Variants of a nanobody against a mycobacterial NfeD-like protein

The target was the NfeD-like C-terminal domain-containing protein from Mycobacterium: MSDALAIGCVGKLVVATRGDRGPGEVLVTVRGSKETFLAWSDDPLPKGSMVLVVETRGGRTVVVEPWNE

The starting nanobody, numbered sequentially along its chain, was: QVQLQESGGGLVQPGGSLRLSCAASGFTSDVALMSWVRQAPGEGREWVSSINVRNGNPYYADSVKGRFTIARDNVKNTLYLLMDSLKSDDTAVYYCARVESGEGIYSWGQGTQVTVSS

Computed backbone of the complex, before any changes:
């Protein structure tokens, strides 16, 4: 349940993603607290990218997509 | 303030289908996703499906992929969950939820009961 609370949150990549070749890491604010998750994305996204958490995979692992404000 | 009202639940046999609806009303500031979450008796809440409200991209939990379809009608401001090939394990109260972007705060409806039994 706690990982699912990240779904819908916006965060920032602290480690770049490599598409299907490897995860990055995202820092997300969840209910006022900052948490870090392993992050997968369809396309590689560089460190510093703002991203939206759209799925969880368990094990503190999420799927993200680009978030443009 | 945003209000969410679920409907469309009911009793259905295994293999059956249902369409859940969620009417959203009230002020909406900065919503990234709308979601369906379910809770079976005696269990925690389980994420089911989400849709990105800006680009329409849908997302599904592995347990429902290929069987459930999420859709949104922007004109009616209504979220749908089309459920096919229902199994007894799908029995739960289904909640419509939305998350304020950047805050991680969930708003929920009152839920609609789905019961799958022979």
């Amino acid at each position: 349940m706690s990982d699912a609370l990240a779904i819908g949150c916006v965060g920032k990549l602290v480690v770049a993603t490599r598409g299907d070749r490897g995860p990055g890491e995202v820092l997300v604010t969840v209910r006022g607290s900052k948490e870090t998750f392993l992050a997968w994305s369809d396309d590689p996204l560089p460190k510093g990218s703002m991203v939206l958490v759209v799925e969880t995979r368990g094990g503190r692992t999420v799927v993200v997509e680009p978030w443009n404000e | 303030q945003v209000q969410l009202q679920e409907s469309g639940g009911g009793l259905v046999q295994p293999g059956g289908s249902l369409r859940l609806s969620c009417a959203a009303s009230g002020f909406t500031s900065d919503v990234a996703l709308m979601s369906w979450v379910r809770q079976a008796p005696g269990e925690g809440r389980e994420w089911v499906s989400s849709i990105n409200v800006r680009n329409g991209n849908p997302y599904y939990a592995d347990s429902v992929k290929g069987r459930f379809t999420i859709a949104r009608d922007n004109v009616k401001n209504t979220l749908y969950l089309l459920m096919d090939s229902l199994k007894s394990d799908d029995t739960a109260v289904y909640y419509c939820a939305r998350v304020e972007s950047g805050e991680g705060i969930y708003s929920w409806g009152q839920g609609t009961q789905v019961t799958v039994s022979s």

Every structure described here, and every gain, loss or neutral effect, was a computational estimate and not a measurement.

For binding to the target, R54K/E103T was predicted to be harmful relative to the starting design. Binder R54, in CDR2, had rested against target W67 and hydrogen-bonded to the backbone of target N68, while E103, in CDR3, had only grazed the target. The mutant could not be placed reliably, so neither replacement could be singled out.

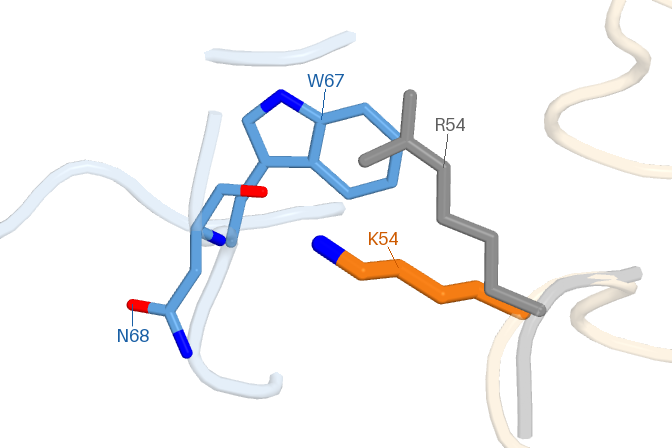
R54K overlaid on the earlier pose near target W67 and N68, with the old side chain gray, the new one orange and target residues blue. Dashes in these pictures mark polar contacts in a single prediction; the description keeps to bonds found in a majority of the models.

On G102Y, the computed call was far better. The CDR3 glycine had merely brushed target T29, whereas the tyrosine lay against target V10 and hydrogen-bonded to target W67. A ring tipped with a hydroxyl can cover nonpolar surface and reach a polar partner at once, which probably explained the gain. This mutant became the incumbent.

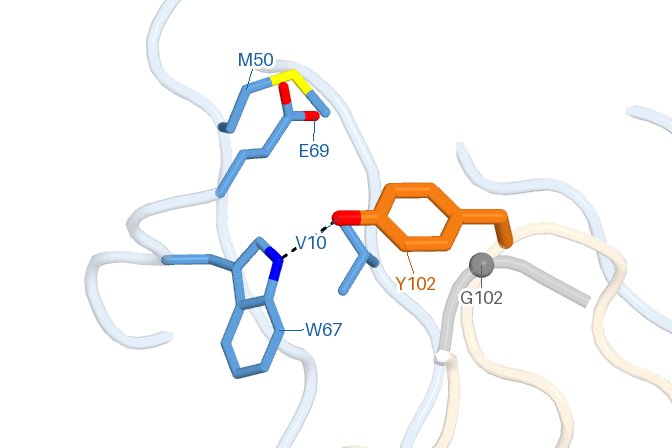
G102Y with target V10, M50, W67 and E69.

The Y102Q mutant looked, in the prediction, like a worse binder than the incumbent. Glutamine only skimmed target V10, T29 and W67, without the tyrosine's hydrogen bond, and neighbouring binder S101 lost its packing against target V10. A flexible polar side chain seemed a poor substitute for the ring.

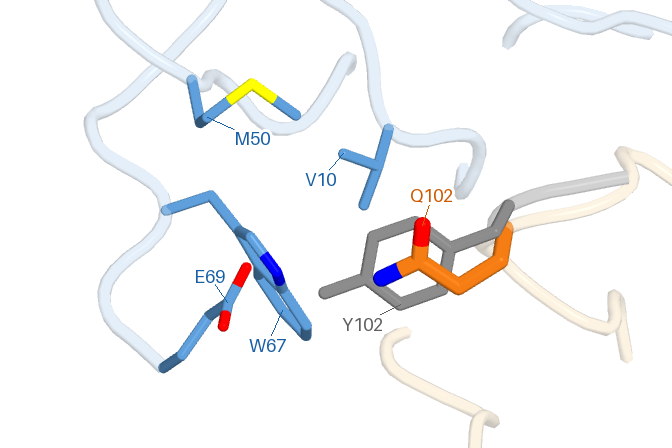
Y102Q with target V10, M50, W67 and E69.

The expected effect of Y106D on affinity was severely detrimental. This CDR3 tyrosine had leaned on target L5 and hydrogen-bonded to the backbone of target I7; aspartate found no lasting partner. Binder S101 also lost its hold on target G8 and V10, and new contacts elsewhere did not compensate. A short, charged side chain presumably suited this hydrophobic patch badly.

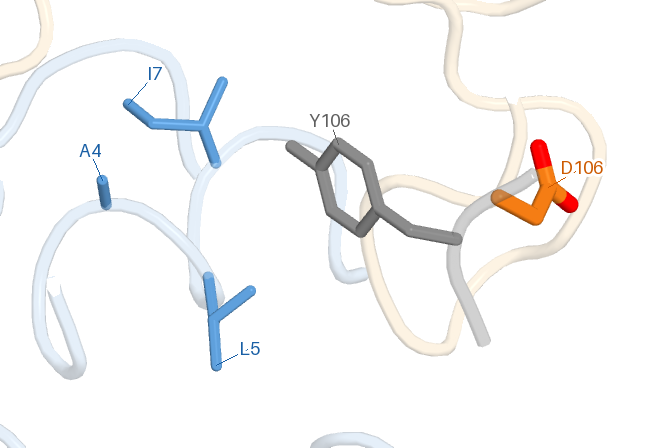
Y106D beside target A4, L5 and I7.

With A32L/Y106K, the binder's modelled hold on the target loosened greatly. Binder A32, in CDR1, had sat against target L52 and W67, and binder Y106 had engaged target L5 and I7. No trustworthy arrangement of the complex emerged, so crowding at one position could not be distinguished from loss of the ring at the other.

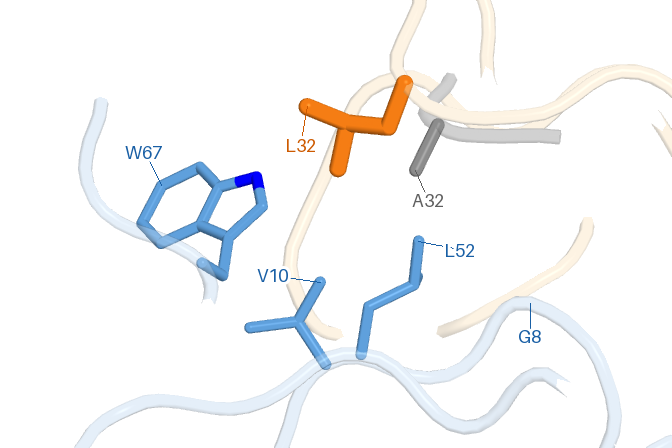
A32L with target G8, V10, L52 and W67.

For predicted binding, R54M was inconsequential. Methionine gave up the arginine's contact with target W67 and its bond to the target N68 backbone, and scarcely reached target E69. Meanwhile, binder framework residues V37 and W47 picked up target M1 and E55, respectively. Either the arginine contributed little or such shifts offset its loss. The incumbent kept R54.

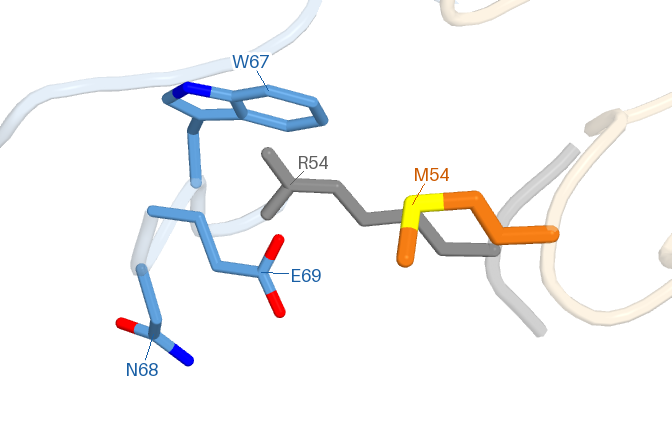
R54M near target W67, N68 and E69.

For S101A/E103T, the computed verdict was better, and both CDR3 replacements were carried forward. Alanine dropped the serine's hydrogen bond to the target G8 backbone but kept both its packing and its main-chain bond with target V10. Threonine preserved the glutamate's main-chain bond with target G32, and binder V37 gained contact with target M1. The backbone pairing thus survived both changes, but the contacts did not clearly explain the improvement, and neither replacement could take sole credit.

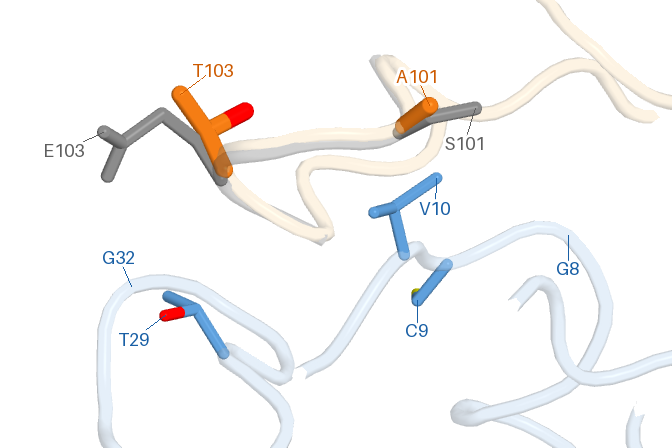
S101A/E103T with target G8, C9, V10, T29 and G32.

The A101I mutant was modelled as neither a better nor a worse binder than the new incumbent. Isoleucine retained the alanine's interactions with target V10 and also reached target W67, but the hydrogen bonds from binder Y102 to target W67 and from binder R54 to target N68 disappeared. There appeared to be room for bulk here, without a net reward, and alanine stayed.

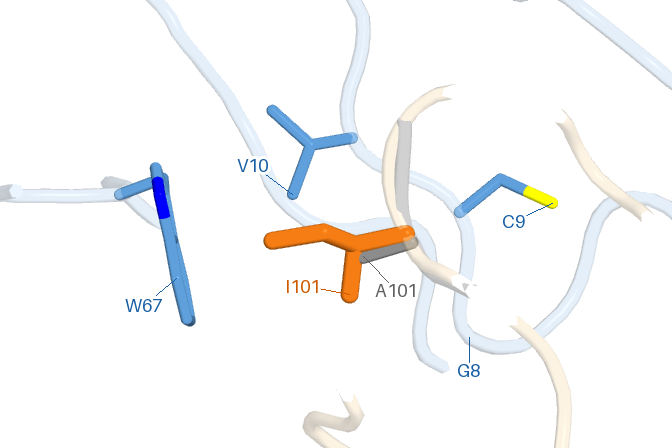
A101I with target G8, C9, V10 and W67.

The effect of A32L/Y106K on computed affinity, this time in the S101A/E103T background, was strongly detrimental. Leucine touched target L52 and W67, as alanine had. Lysine still lay along target L5 but bonded to the backbone of target A4 in place of I7, and binder V37 and R45 lost target M1. Disturbed packing around the target's N-terminus was a plausible cause, though the two replacements could not be separated.

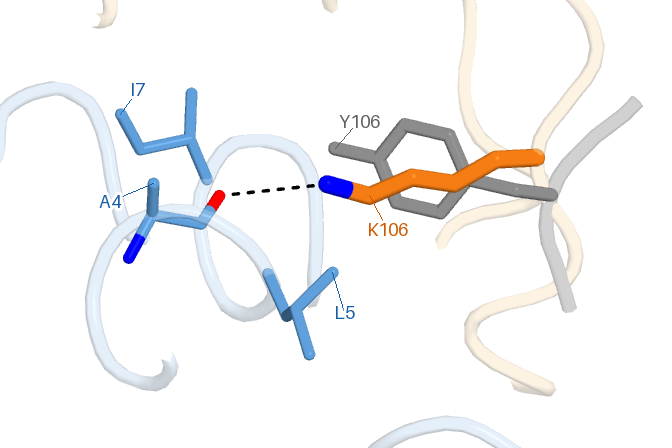
Y106K beside target A4, L5 and I7.

With Y59W/I105V, the predicted grip on the target slackened. In CDR2, tryptophan spread over target V54, E55 and E65 but lacked the tyrosine's hydrogen bond to that last glutamate. In CDR3, the shorter valine no longer kept the isoleucine's contact with target R31. Either loss might have been responsible.

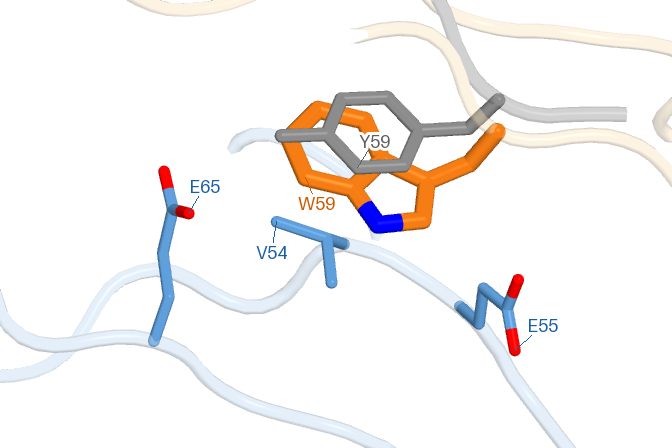
Y59W with target V54, E55 and E65.

For binding, R54S/Y106F was computed to be harmful. Serine abandoned the arginine's contacts with target W67 and N68, while phenylalanine stayed on target L5 but had no hydroxyl to offer the target I7 backbone. Since R54M had been tolerated earlier, suspicion fell on the missing hydroxyl, although serine is much smaller than methionine and could have carried its own cost.

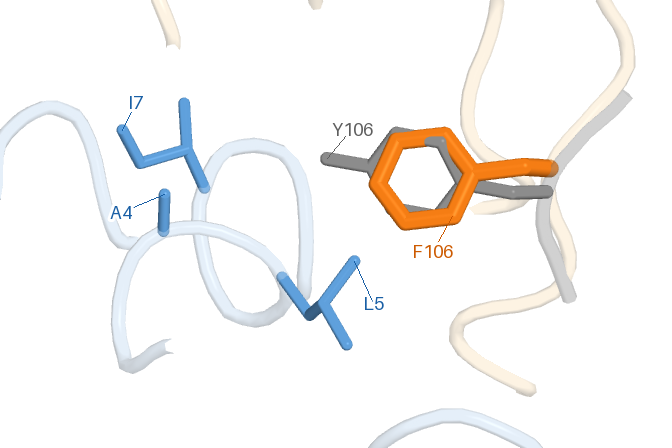
Y106F beside target A4, L5 and I7.

On V99I/I105S, the predicted call was far worse. Isoleucine at CDR3 position 99 sat against target G8, just as valine had, whereas serine at 105 kept only a glancing contact with target R31. Binder V37 also lost target M1. The smaller nonpolar surface at 105 may have hurt, as may extra bulk so close to the target backbone at 99.

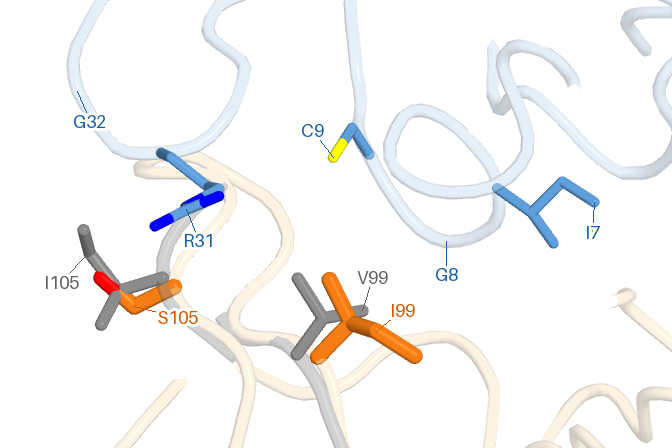
V99I/I105S with target I7, G8, C9, R31 and G32.

The A32L/Y102G mutant looked like a far worse binder than the incumbent in the calculation. Leucine again kept the alanine's partners, but glycine surrendered the tyrosine's contacts with target V10, W67 and E69 and hardly reached target T29. Binder R54 and A101 lost contacts too. Undoing G102Y probably accounted for much of the drop, leaving the leucine's share unknown.

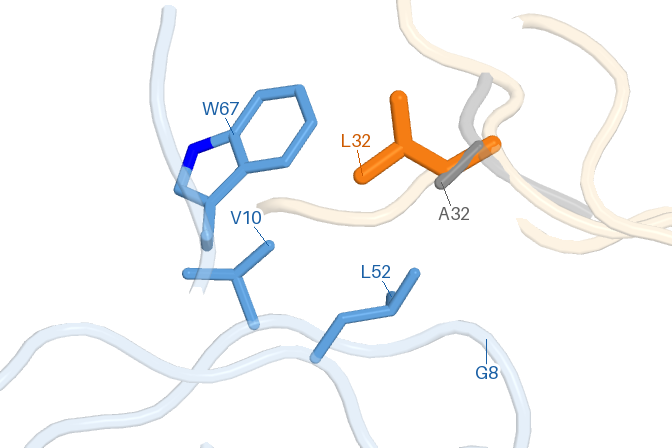
A32L with target G8, V10, L52 and W67.

The expected effect of V99P on affinity was highly detrimental. The valine had nestled against target G8, and the mutant gave no dependable model of the complex. Proline restricts the backbone and removes an amide hydrogen, so it may have distorted the base of CDR3, but there were no contacts to confirm this.

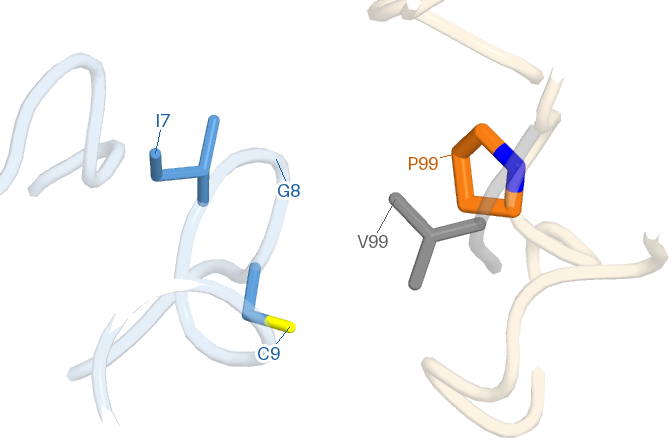
V99P overlaid on the earlier pose near target I7, G8 and C9.

With L33V, the binder's computed hold was essentially unchanged. The smaller CDR1 side chain kept target G8 and L52 but let go of target I7. Elsewhere, gains such as a hydrogen bond from binder N52 to target E65 came with losses such as that from binder R54 to target N68. A shorter hydrophobic residue seemed adequate, though the incumbent retained leucine.

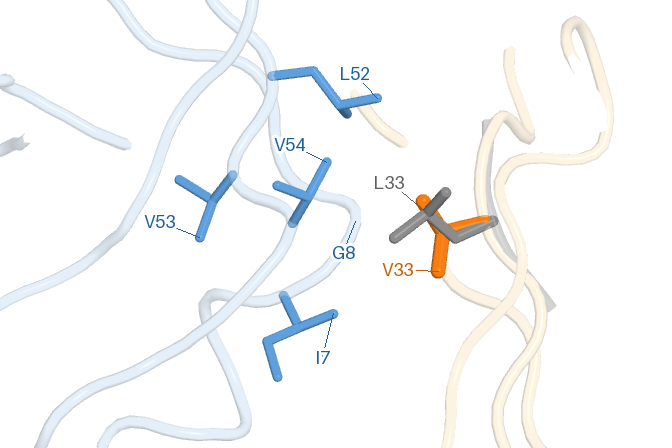
L33V with target I7, G8, L52, V53 and V54.

For binding to the target, I105Q was predicted to be harmful. Glutamine lay against target R31 as isoleucine had, so the contacts alone did not explain the result. Perhaps the aliphatic stretch of that arginine was better matched by a sizeable nonpolar partner, which would also fit the double mutants carrying valine or serine here.

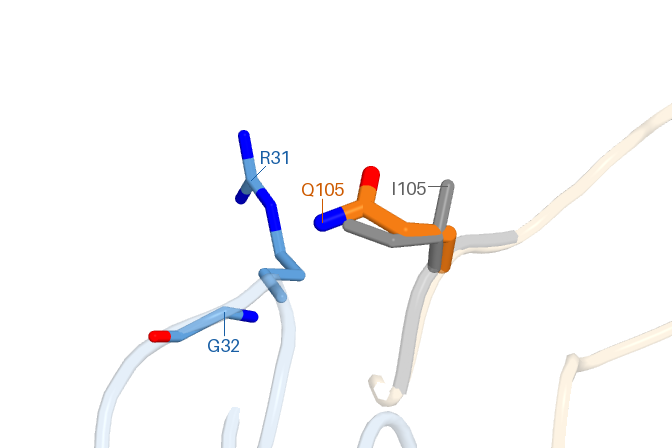
I105Q beside target R31 and G32.

For Y106K alone, the computed verdict was far worse. Lysine maintained contact with target L5 but lost the bond to the target I7 backbone. Binder I105 came away from target R31 and binder V37 from target M1, although binder T103 gained a main-chain bond with target R31. This replacement was therefore enough for a large predicted loss without A32L, suggesting that a flexible, charged chain could not brace the loop as tyrosine did.

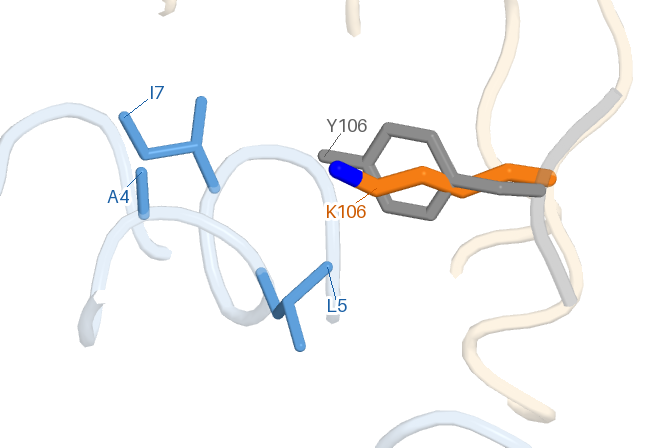
Y106K with target A4, L5 and I7.

The N52F/R54S mutant was modelled as a much poorer binder than the incumbent. Binder N52, in CDR2, had only brushed target L52, and binder R54 had engaged target W67 and N68. The nanobody now docked differently, with phenylalanine against target E25, T36, F37, L38 and R60, and serine hydrogen-bonded to target E25. R54S had appeared before without such a move, hinting that the bulky ring fitted the original interface poorly.

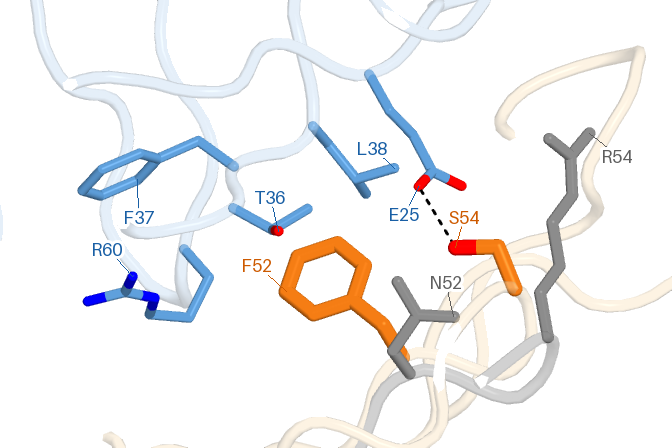
N52F/R54S, with the old binder overlaid on the new pose, near target E25, T36, F37, L38 and R60.

The predicted effect of V99S/T103N on affinity was sharply detrimental. Serine traded the valine's packing against target G8 for a hydrogen bond to the target I7 backbone, while asparagine kept the main-chain bond with target G32. Binder V37 and R45 lost target M1, and binder R54 its bond to target N68. Polarity at position 99 seemed the likelier cause, though it was not tested alone.

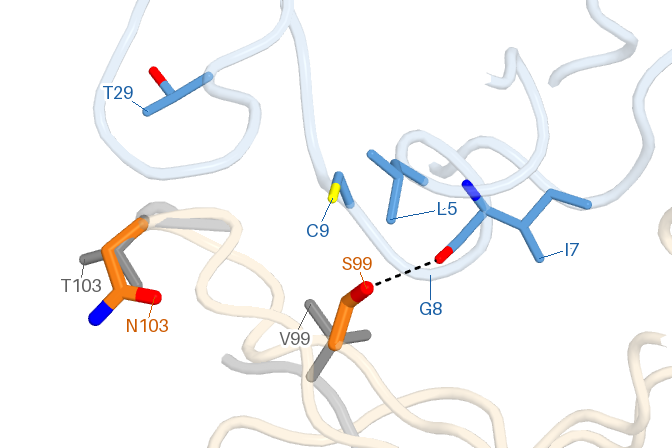
V99S/T103N with target L5, I7, G8, C9 and T29.

The best design overall carried S101A/G102Y/E103T and was predicted to bind far better than the start, with a confidently modelled interface. Its sequence was: QVQLQESGGGLVQPGGSLRLSCAASGFTSDVALMSWVRQAPGEGREWVSSINVRNGNPYYADSVKGRFTIARDNVKNTLYLLMDSLKSDDTAVYYCARVEAYTGIYSWGQGTQVTVSS

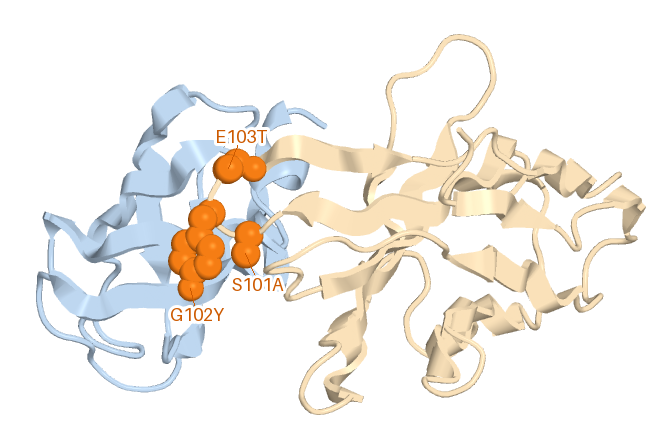
The whole final complex, with the target pale blue, the binder pale orange and side chains that differ from the start as orange spheres.

Taken together, the predictions favored a binder whose CDR3 paired backbone to backbone with the target, through binder A101 with target V10 and binder T103 and G104 with target G32 and R31. Two binder tyrosines mattered most clearly. Y102 covered target V10 and E69 and bonded to target W67, while Y106 covered target L5 and bonded to the target I7 backbone. Around them, the preference was for compact, nonpolar valine at 99 against target G8 and isoleucine at 105 along target R31. Alanine at 101 and threonine at 103 were favored as a pair.

Outside CDR3, the favored design set binder A32 and L33 against the hydrophobic surface around target L52, offered the hydroxyl of binder Y59 to target E65, and gathered framework V37, R45 and W108 around target M1. There was latitude for valine at binder position 33, methionine at 54 or isoleucine at 101. The predictions argued against charge at 106, loss of the ring at 102, proline at 99 and glutamine at 105. On the weaker evidence of double mutants, they also discouraged serine at 99 or 105 and a bulky ring at 52.